# Designing an antibody Fv against a bacterial MerR family transcriptional regulator

Target sequence: MEHRQDEPVYVISIAAKLCDMHPQTLRLYERLGLVKPRRMDNRNRLYSDEDINRLRQIQRLTRDLGVNLAGVEVILNLLEQMEQMRAEMQAELDRLRAELAKRS

Starting heavy chain (HC) and light chain (LC), each numbered sequentially: VH: QVQLQQSGPEDVKPGASVKISCKASGYSIDDDDDEWNWVKQSPGKGLEWLAHIESGGDTEYNPSLKSRATLTVDKSSSTVYLELRSLTSEDSSVYYCARARTIDGLAAMDYWGQGTTVTVSS VL: DIVMTQTPSSLPVSLGDQASISCRSSQSVEIDDDYIFLEWYLQKPGQSPKLLIYKASNRFSGVPDRFSGSGSGTDFTLKISRVEAEDLGIYYCFQGYNAPYTFGAGTKLELK

Backbone model:
Amino acid sequence: MEHRQDEPVYVISIAAKLCDMHPQTLRLYERLGLVKPRRMDNRNRLYSDEDINRLRQIQRLTRDLGVNLAGVEVILNLLEQMEQMRAEMQAELDRLRAELAKRS
Amino acid sequence: QVQLQQSGPEDVKPGASVKISCKASGYSIDDDDDEWNWVKQSPGKGLEWLAHIESGGDTEYNPSLKSRATLTVDKSSSTVYLELRSLTSEDSSVYYCARARTIDGLAAMDYWGQGTTVTVSS
Amino acid sequence: DIVMTQTPSSLPVSLGDQASISCRSSQSVEIDDDYIFLEWYLQKPGQSPKLLIYKASNRFSGVPDRFSGSGSGTDFTLKISRVEAEDLGIYYCFQGYNAPYTFGAGTKLELK
């Protein structure tokens, strides 16, 4: 079975097991704005594979590196900005390479 | 000021059901961060958390209720309801509703209703 | 279930005394060493409970500074530096970490 990385598929109990986290940790992270699971009309939180990846990233920063949750928020925002910058630079390199190929 | 106004006392027989209301006044109930809790206080015993319903509709119930309870919210009337079914004398208590709001990532019960006395007598 | 053990069950005091109430949880009630799901409530005679302390040590709005909370992990303390008549009643600790959420049995603060 295939599903998109952003498709909400996991209830909180399953997401917690996949991340090796207590369900209350997932609720705390949602209240703090660190993860935003989709609320379906059936009133349950559903987590996507993207959400699971983000939770695992938070876990690495907290459990493995000892970063507090305020620092986690800053780091995740900086990583997103760095990826945006990398993608923009790659797009410009591709444009310039295409321009140079026309001149050869 | 924010006030939670609960429905009046109930005197019922064993096996009956009750539906207790909790109406918020002086405050808007449509904040997505609110949780609505129900807490029981029996004579000679302390406080027992029963259940909550979150603004998104998620519920949690104390297993001690043995699936005899249902929480609902009516946002148009700013009212939360607790229905208790199959009552026994052990259910004779004061029932409080309490709003919990997110404060620094935690949901603390900052406003409480006046309590509703339920008496189950045969 | 997380058991919350309060001591003492009754605390007779004179006005102006310091008072100290202990609460011990059967397991940790904190996340990431920073988010402590421990609260203190006061129920005065004939009234509903009222929030005093959240996150183990943070005073709720309007709570006098003579109240202070401390502790982490499983051991928590509520202190009142100078007891006033309005402080009399039953104090409950509460954990909001793991369902079913649970209160301690209460500590009655009363005059000698």
């Amino acid at each position: 079975m295939e599903h998109r990385q952003d498709e909400p598929v996991y209830v909180i109990s399953i997401a917690a097991k996949l991340c090796d986290m207590h369900p209350q940790t997932l609720r705390l992270y949602e209240r703090l704005g660190l993860v935003k699971p989709r609320r379906m009309d059936n009133r349950n939180r559903l987590y996507s594979d993207e959400d699971i990846n983000r939770l695992r990233q938070i876990q690495r920063l907290t459990r493995d590196l000892g970063v507090n949750l305020a620092g986690v928020e800053v780091i995740l925002n900086l990583l997103e900005q760095m990826e945006q910058m990398r993608a923009e630079m790659q797009a410009e390199l591709d444009r310039l390479r295409a321009e140079l190929a026309k001149r050869s | 000021q924010v006030q939670l106004q609960q429905s009046g006392p109930e005197d019922v027989k064993p096996g009956a059901s009750v539906k207790i209301s909790c109406k918020a006044s002086g405050y808007s109930i449509d904040d997505d961060d609110d949780e609505w809790n129900w807490v029981k206080q029996s004579p000679g015993k302390g406080l027992e958390w029963l259940a909550h319903i979150e603004s998104g509709g998620d519920t949690e119930y104390n297993p001690s209720l043995k699936s005899r309870a249902t929480l609902t919210v009516d946002k148009s009337s700013s009212t939360v309801y607790l229905e208790l079914r199959s009552l026994t004398s052990e259910d004779s208590s004061v029932y409080y509703c309490a709003r919990a709001r997110t404060i620094d990532g935690l949901a603390a019960m900052d406003y409480w209703g006046q309590g509703t006395t339920v008496t189950v007598s045969s | 279930d997380i058991v919350m053990t309060q001591t003492p069950s009754s605390l007779p005091v004179s006005l102006g005394d310091q008072a100290s109430i202990s609460c011990r949880s059967s397991q940790s009630v904190e996340i990431d060493d920073d988010y402590i799901f421990l609260e203190w409530y006061l129920q005065k005679p004939g009234q509903s409970p009222k929030l005093l302390i959240y996150k183990a040590s943070n005073r709720f709005s309007g709570v006098p500074d003579r109240f202070s909370g401390s502790g982490s992990g499983t051991d928590f303390t509520l202190k009142i530096s100078r007891v006033e008549a309005e402080d009399l009643g039953i104090y409950y600790c509460f954990q909001g970490y793991n369902a079913p959420y649970t209160f301690g049995a209460g500590t009655k603060l009363e005059l000698k």

All structures and outcomes described here are predictions from a structural model, unverified by measurement.

## Trial 1: LC tyrosine 35 to phenylalanine and LC tyrosine 97 to asparagine

LC Tyr35, in CDR-L1, packs against the target's Leu28, Leu32 and Leu69. LC Tyr97, in CDR-L3, rests on the target's His22 and Gln24, with a backbone hydrogen bond to the latter.

The predicted binding outlook for this pair is negative. The variant has no reliable placement on the target. Losing the ring at LC 97 may cost more than losing a hydroxyl at LC 35, but neither substitution is isolated.

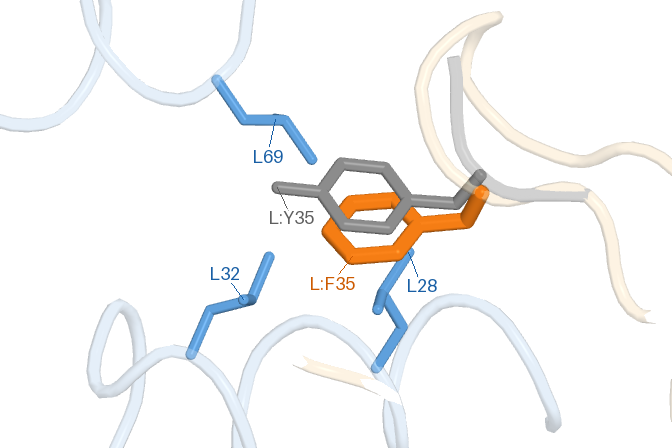
LC tyrosine 35 to phenylalanine, overlaid on the earlier pose by target Leu28, Leu32 and Leu69, with the old side chain gray, the new orange and the target blue. In every panel, a dashed line is a polar contact in that particular model; the text counts only contacts that most of the models share.

## Trial 2: HC glutamate 54 to arginine

HC Glu54, in CDR-H2, forms salt bridges with target Arg39 and Arg45.

The arginine variant looks like a worse binder than the running best in the model, and its pose is uncertain. Reversing the charge probably turns attraction to these arginines into repulsion.

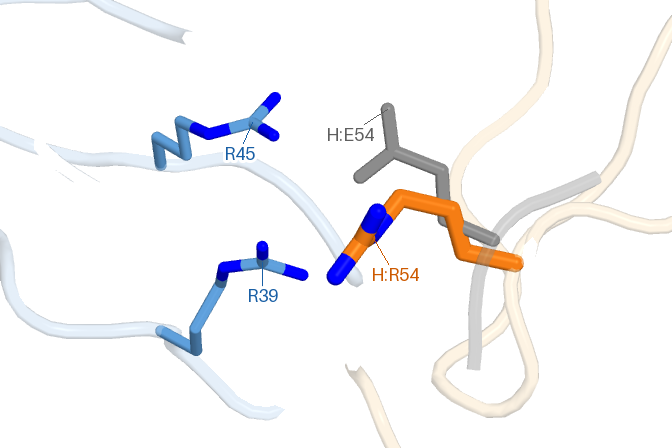
HC glutamate 54 to arginine, overlaid on the earlier pose by target Arg39 and Arg45.

## Trial 3: HC glycine 56 to asparagine and LC tyrosine 35 to proline

HC Gly56 grazes target Arg39 and Arg43, while LC Tyr35 covers the target's leucine patch.

The predicted call is reduced binding. No dependable pose emerges. Proline offers less packing surface than tyrosine, and both substitutions restrict the backbone, so either could be responsible.

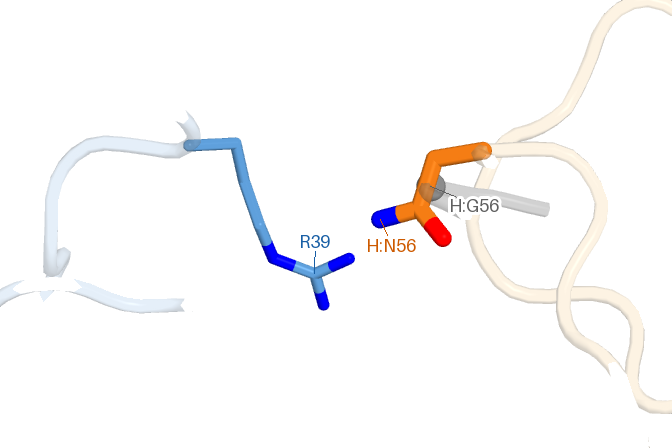
HC glycine 56 to asparagine, overlaid on the earlier pose by target Arg39.

## Trial 4: HC threonine 59 to serine, HC alanine 100 to glycine, HC glycine 105 to tyrosine and LC isoleucine 31 to valine

HC Thr59 and HC Ala100 make no lasting target contact. HC Gly105, in CDR-H3, brushes target Leu28, Arg31 and Leu32, and LC Ile31 packs against target Gln24, Thr25 and Leu28.

Together these substitutions push predicted binding downward. With no trustworthy pose, the cause is unclear, though adding a ring and moving a glycine could reshape CDR-H3.

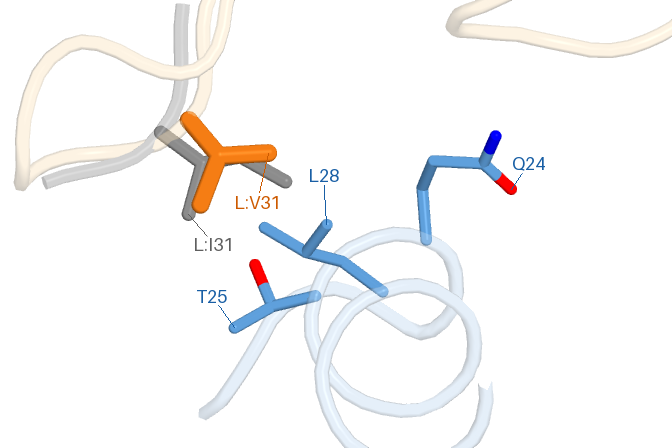
LC isoleucine 31 to valine, with target Gln24, Thr25 and Leu28.

## Trial 5: HC aspartate 58 to asparagine and LC asparagine 98 to tyrosine

HC Asp58 lies against target Asn44 and pairs with target Arg45. LC Asn98 packs against and hydrogen bonds to target His22.

Within the binder, these changes decrease predicted affinity for the target. The model cannot place the variant confidently. Neutralizing the aspartate forfeits a salt bridge, and tyrosine may be too bulky beside the histidine.

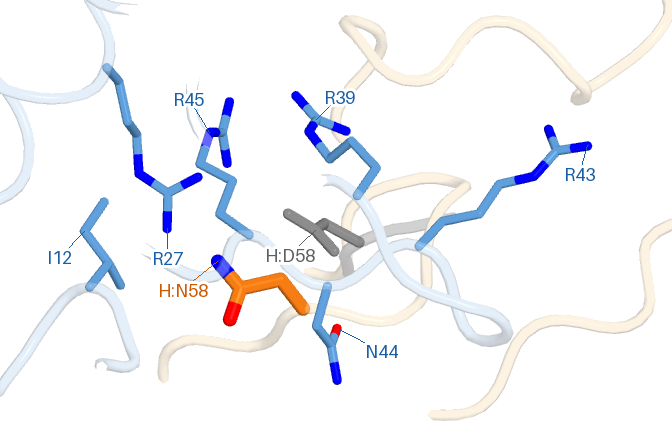
HC aspartate 58 to asparagine, with target Ile12, Arg27, Arg39, Arg43, Asn44 and Arg45.

## Trial 6: HC aspartate 58 to threonine, HC threonine 102 to leucine, LC glycine 96 to proline and LC tyrosine 97 to tryptophan

HC Asp58 contacts target Asn44 and Arg45, and HC Thr102 leans on target Arg31. LC Gly96 and LC Tyr97 make backbone hydrogen bonds to target Gln24, with the tyrosine also touching target His22.

The computed binding outlook is negative, and the pose is unresolved. Removing the acid again is one possible cause, and a proline stiffening CDR-L3 is another.

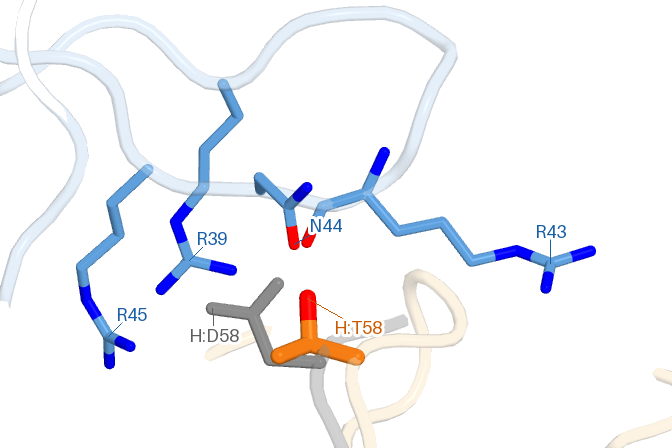
HC aspartate 58 to threonine, overlaid on the earlier pose by target Arg39, Arg43, Asn44 and Arg45.

## Trial 7: LC glycine 96 to serine

LC Gly96 hydrogen bonds to target Gln24 through its backbone.

The serine variant looks like neither a better nor a worse binder in the model, so the running best stays. Serine keeps the same bond, which plausibly explains the tolerance: the contact needs no particular side chain.

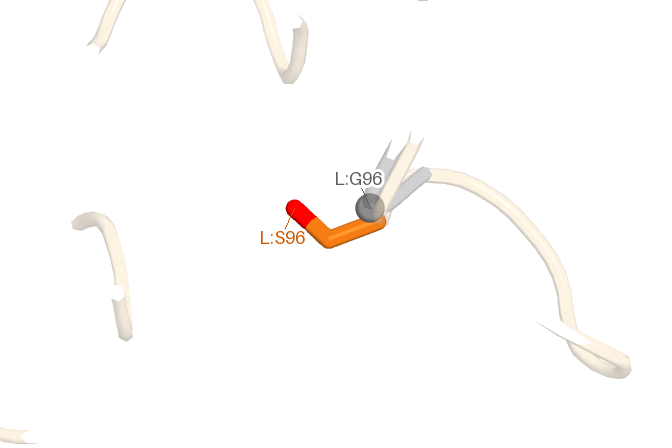
LC glycine 96 to serine, with no target residue near enough to draw.

## Trial 8: HC glycine 56 to arginine, HC glycine 57 to alanine, LC tyrosine 35 to phenylalanine and LC phenylalanine 37 to tryptophan

Both HC glycines skim target Arg43, and HC Gly56 also skims target Arg39. LC Tyr35 sits on the leucine patch, and LC Phe37 against target Gln24.

Here the prediction is reduced binding, without a credible pose. An arginine placed near target arginines may be repelled, although lost loop flexibility or the larger ring could also matter.

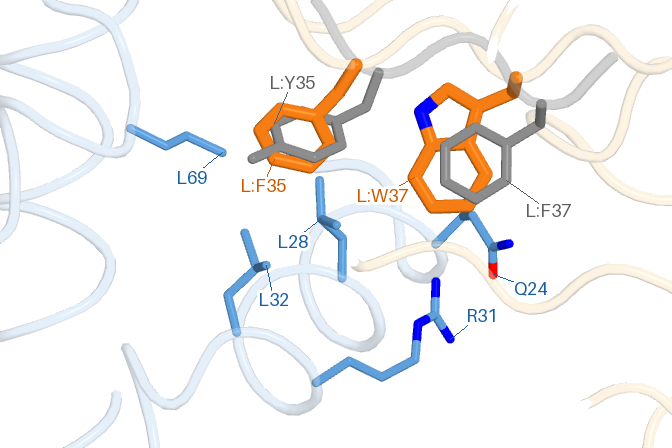
LC tyrosine 35 to phenylalanine and LC phenylalanine 37 to tryptophan, with target Gln24, Leu28, Arg31, Leu32 and Leu69.

## Trial 9: LC tyrosine 35 to asparagine, LC phenylalanine 37 to methionine, LC glycine 96 to asparagine and LC asparagine 98 to aspartate

LC Tyr35 spans the leucine patch, LC Phe37 and LC Gly96 meet target Gln24, and LC Asn98 bonds to target His22.

This set moves predicted binding essentially nowhere, and the starting design remains the running best. LC Met37 and LC Asn96 preserve the Gln24 contacts. LC Asn35 reaches only target Leu28, LC Asp98 touches target His22 without a hydrogen bond, and HC Thr102 leaves target Arg31. A new salt bridge from HC Asp58 to target Arg39 and a hydrogen bond from LC Tyr101 to target Gln24 may offset these losses.

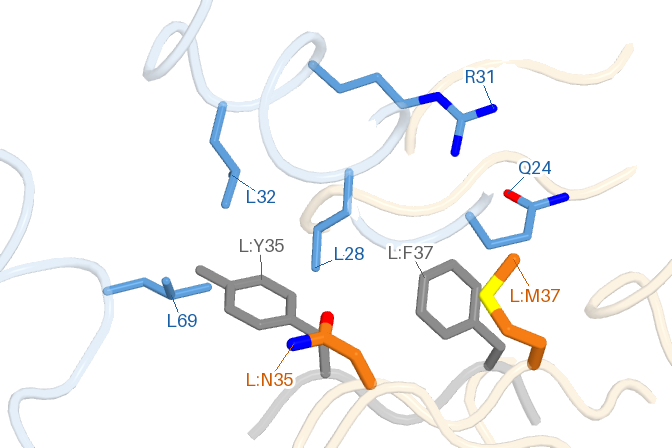
LC tyrosine 35 to asparagine and LC phenylalanine 37 to methionine, with target Gln24, Leu28, Arg31, Leu32 and Leu69.

## Trial 10: HC threonine 102 to glutamate

HC Thr102, in CDR-H3, packs against target Arg31.

This change increases the binder's predicted affinity, and the variant becomes the running best. Glutamate keeps the packing and probably complements the arginine's charge, though no salt bridge between them appears in this model. Elsewhere, HC Asp58 gains a backbone hydrogen bond to target Asn44, while LC Asp32 settles against target Asn68 and bonds to the backbone of target Leu69.

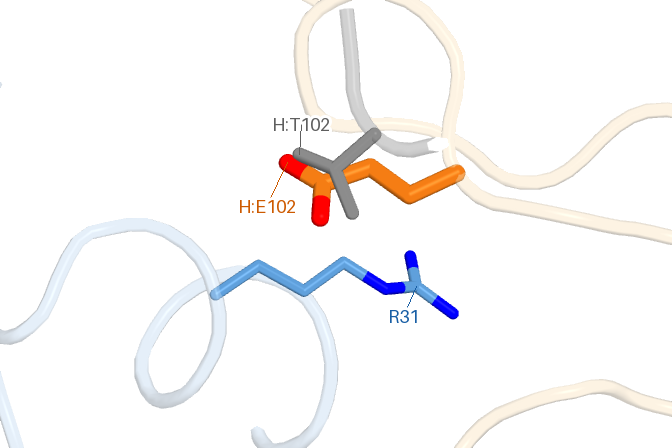
HC threonine 102 to glutamate, with target Arg31.

## Trial 11: HC glycine 57 to glutamate, HC threonine 59 to alanine, LC tyrosine 35 to asparagine and LC asparagine 98 to histidine

HC Gly57 lightly touches target Asn44, and HC Thr59 has no stable contact. LC Tyr35 still covers the leucines, and LC Asn98 bonds to target His22.

The predicted binding outlook is strongly negative, with no settled pose. Asparagine at LC 35 was tolerated in trial 9, so the other substitutions, or the combination, may be to blame.

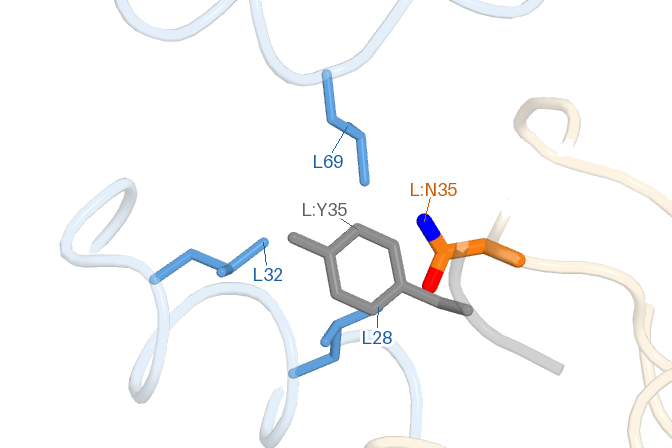
LC tyrosine 35 to asparagine, with target Leu28, Leu32 and Leu69.

## Trial 12: HC aspartate 32 to leucine and LC isoleucine 31 to valine

HC Asp32, in CDR-H1, makes only glancing contact with target Arg39. LC Ile31 packs against target Thr25 and Leu28.

This variant looks like a better binder in the model and becomes the running best. HC Leu32 packs against target Asn42, and LC Val31 adds target Tyr29 to the isoleucine's contacts. HC Glu35 gains a salt bridge with target Arg27, and HC Gly57 a backbone hydrogen bond to target Asn44. Trading a little-used charge for packing may help, as may a smaller side chain that lets CDR-L1 sit closer.

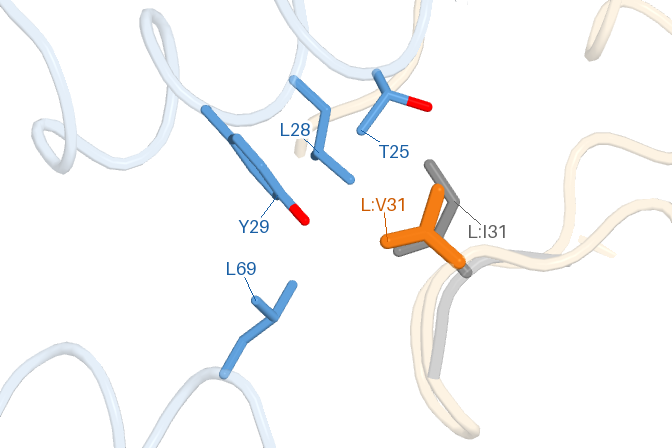
LC isoleucine 31 to valine, with target Thr25, Leu28, Tyr29 and Leu69.

## Trial 13: HC leucine 106 to alanine and LC asparagine 98 to aspartate

HC Leu106 brushes target Leu28 and Arg31, while LC Asn98 packs against and bonds to target His22.

The predicted call is sharply reduced binding. LC Asp98 retains both interactions, but HC Ala106 has no persistent contact. Salt bridges disappear from HC Asp33 to target Arg39 and Arg45, and from HC Glu35 to target Arg27. New contacts from HC Glu54 to target Arg39, HC Ala107 to target Arg31 and LC Asp32 to target Tyr29 apparently do not compensate. The leucine may support the surrounding loops, but its role is not isolated.

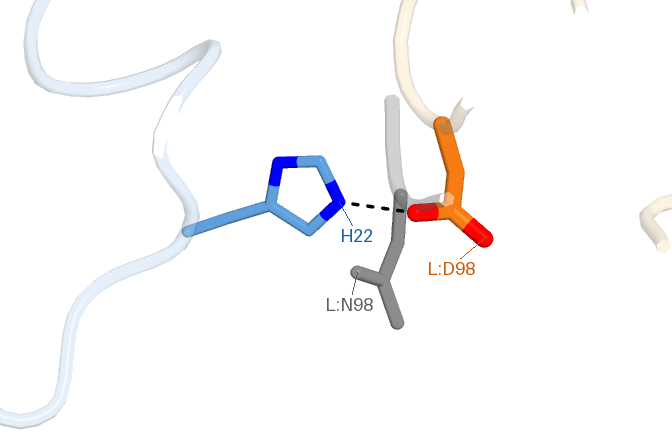
LC asparagine 98 to aspartate, with target His22.

## Trial 14: HC leucine 32 to aspartate, HC glycine 56 to serine, HC leucine 106 to glycine and LC valine 31 to isoleucine

HC Leu32 rests on target Asn42, HC Gly56 shares a backbone hydrogen bond with target Asn44, and HC Leu106 grazes target Leu28 and Arg31. LC Val31 packs against target Thr25, Leu28 and Tyr29.

These substitutions push predicted binding steeply downward and leave the pose in doubt. They undo trial 12, shorten HC 106 again and replace a loop glycine, any of which could contribute.

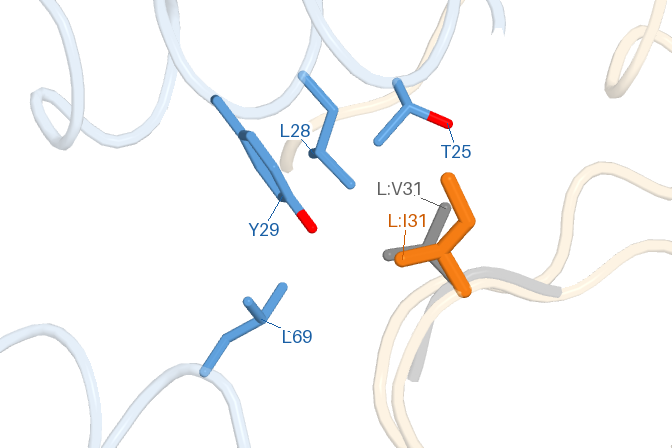
LC valine 31 to isoleucine, overlaid on the earlier pose by target Thr25, Leu28, Tyr29 and Leu69.

## Trial 15: LC valine 31 to phenylalanine

LC Val31 nestles against the target helix bearing Thr25, Leu28 and Tyr29.

This change greatly decreases predicted affinity, and no convincing pose remains. The site accommodates valine or isoleucine but probably lacks room for a rigid aromatic ring.

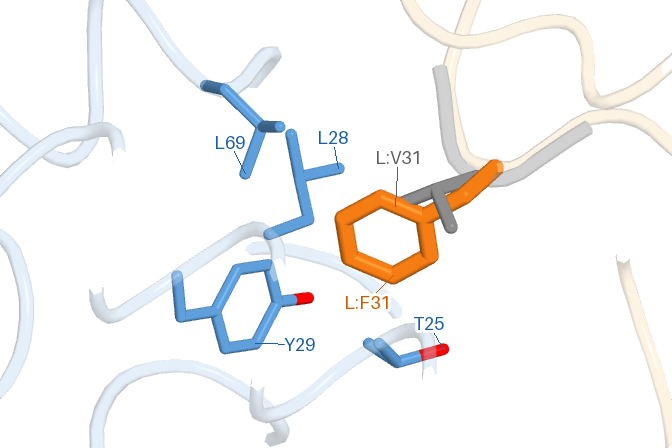
LC valine 31 to phenylalanine, overlaid on the earlier pose by target Thr25, Leu28, Tyr29 and Leu69.

## Trial 16: HC glycine 105 to leucine, LC glutamate 30 to leucine, LC aspartate 32 to phenylalanine and LC tyrosine 35 to phenylalanine

HC Gly105 makes a backbone hydrogen bond to target Arg31, and LC Glu30 has no regular partner. LC Asp32 touches target Leu69 and bonds to its backbone, while LC Tyr35 covers the leucine patch.

The predicted binding outlook is positive, making this variant the running best. LC Phe32 packs against target Tyr29, Leu34, Thr62, Asn68, Leu69 and Val72, a largely nonpolar surface that plausibly suits a ring better than a charge. LC Phe35 keeps the leucine contacts, HC Leu105 adds packing to its bond with target Arg31, and LC Leu30 remains unengaged.

HC Glu102 now forms a salt bridge with target Arg31 in place of HC Glu35, which gains a hydrogen bond to target Gln24. HC Glu54 loses packing with target Arg27, and HC Gly56 its bond to the backbone of target Asn44. No single substitution can be credited.

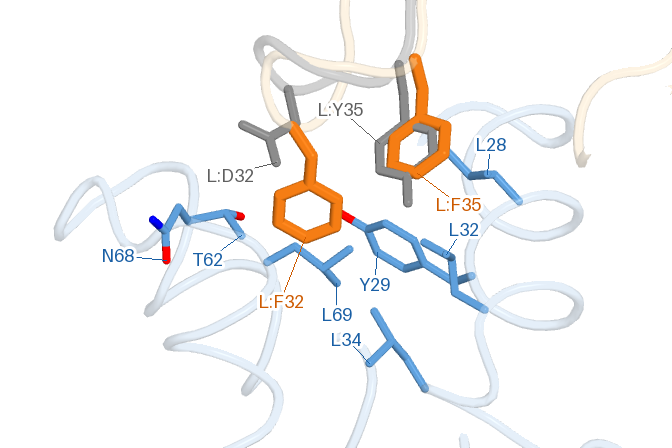
LC aspartate 32 to phenylalanine and LC tyrosine 35 to phenylalanine, with target Leu28, Tyr29, Leu32, Leu34, Thr62, Asn68 and Leu69.

## Trial 17: LC phenylalanine 35 to proline

LC Phe35 packs against target Leu28, Leu32 and Leu69.

The proline variant looks like a far worse binder than the running best in the model. Proline reaches only target Leu28, LC Phe32 loses target Tyr29 and Leu34, and HC Glu35 loses its bond to target Gln24, although HC Leu105 gains target Leu32. Since asparagine had similarly limited reach in the neutral trial 9, proline's backbone constraint may matter as well as its size.

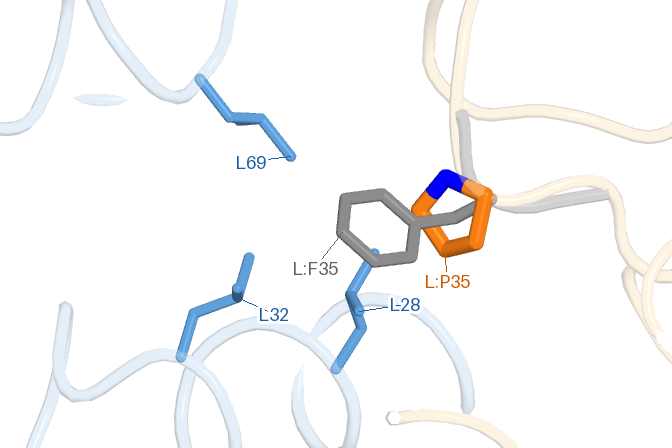
LC phenylalanine 35 to proline, with target Leu28, Leu32 and Leu69.

## The resulting design

The overall best is the trial 16 design, which also carries the substitutions from trials 10 and 12. It is predicted to bind far better than the start, with a confidently modelled interface.

Final sequences: VH: QVQLQQSGPEDVKPGASVKISCKASGYSIDDLDDEWNWVKQSPGKGLEWLAHIESGGDTEYNPSLKSRATLTVDKSSSTVYLELRSLTSEDSSVYYCARAREIDLLAAMDYWGQGTTVTVSS VL: DIVMTQTPSSLPVSLGDQASISCRSSQSVLVFDDFIFLEWYLQKPGQSPKLLIYKASNRFSGVPDRFSGSGSGTDFTLKISRVEAEDLGIYYCFQGYNAPYTFGAGTKLELK

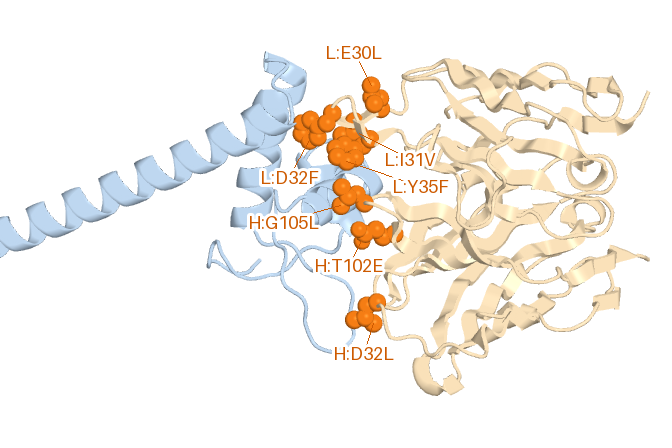
The final complex, with the target pale blue, the binder pale orange and side chains that differ from the start as orange spheres.

## What this target wants from a binder

The predictions favor acids facing the target's arginines. HC Asp33 pairs with Arg39 and Arg45, despite lying near target Glu30. HC Glu54 pairs with Arg27 and Arg45, HC Glu35 and HC Glu60 with Arg27, and HC Glu102 with Arg31. Nearby, HC Gly56, Gly57 and Asp58 make backbone hydrogen bonds to target Asn44, and every variant replacing one of them fares worse, though always alongside other substitutions.

On the nonpolar side, the predictions favor hydrophobic side chains of matching size: valine at LC 31 against target Leu28, phenylalanine at LC 32 around target Tyr29, Leu69 and Val72, and phenylalanine at LC 35 on the leucine patch. Leucines at HC 32, 105 and 106 add packing against target Asn42, Arg31 and Leu28, respectively. LC Tyr97 and Asn98 hold target His22, while LC Phe37 and Tyr101 cover target Gln24.

The clearest things to avoid, each tested alone, are arginine at HC 54, phenylalanine at LC 31 and proline at LC 35. Shortening HC Leu106 also looks risky, though that evidence comes only from combined substitutions.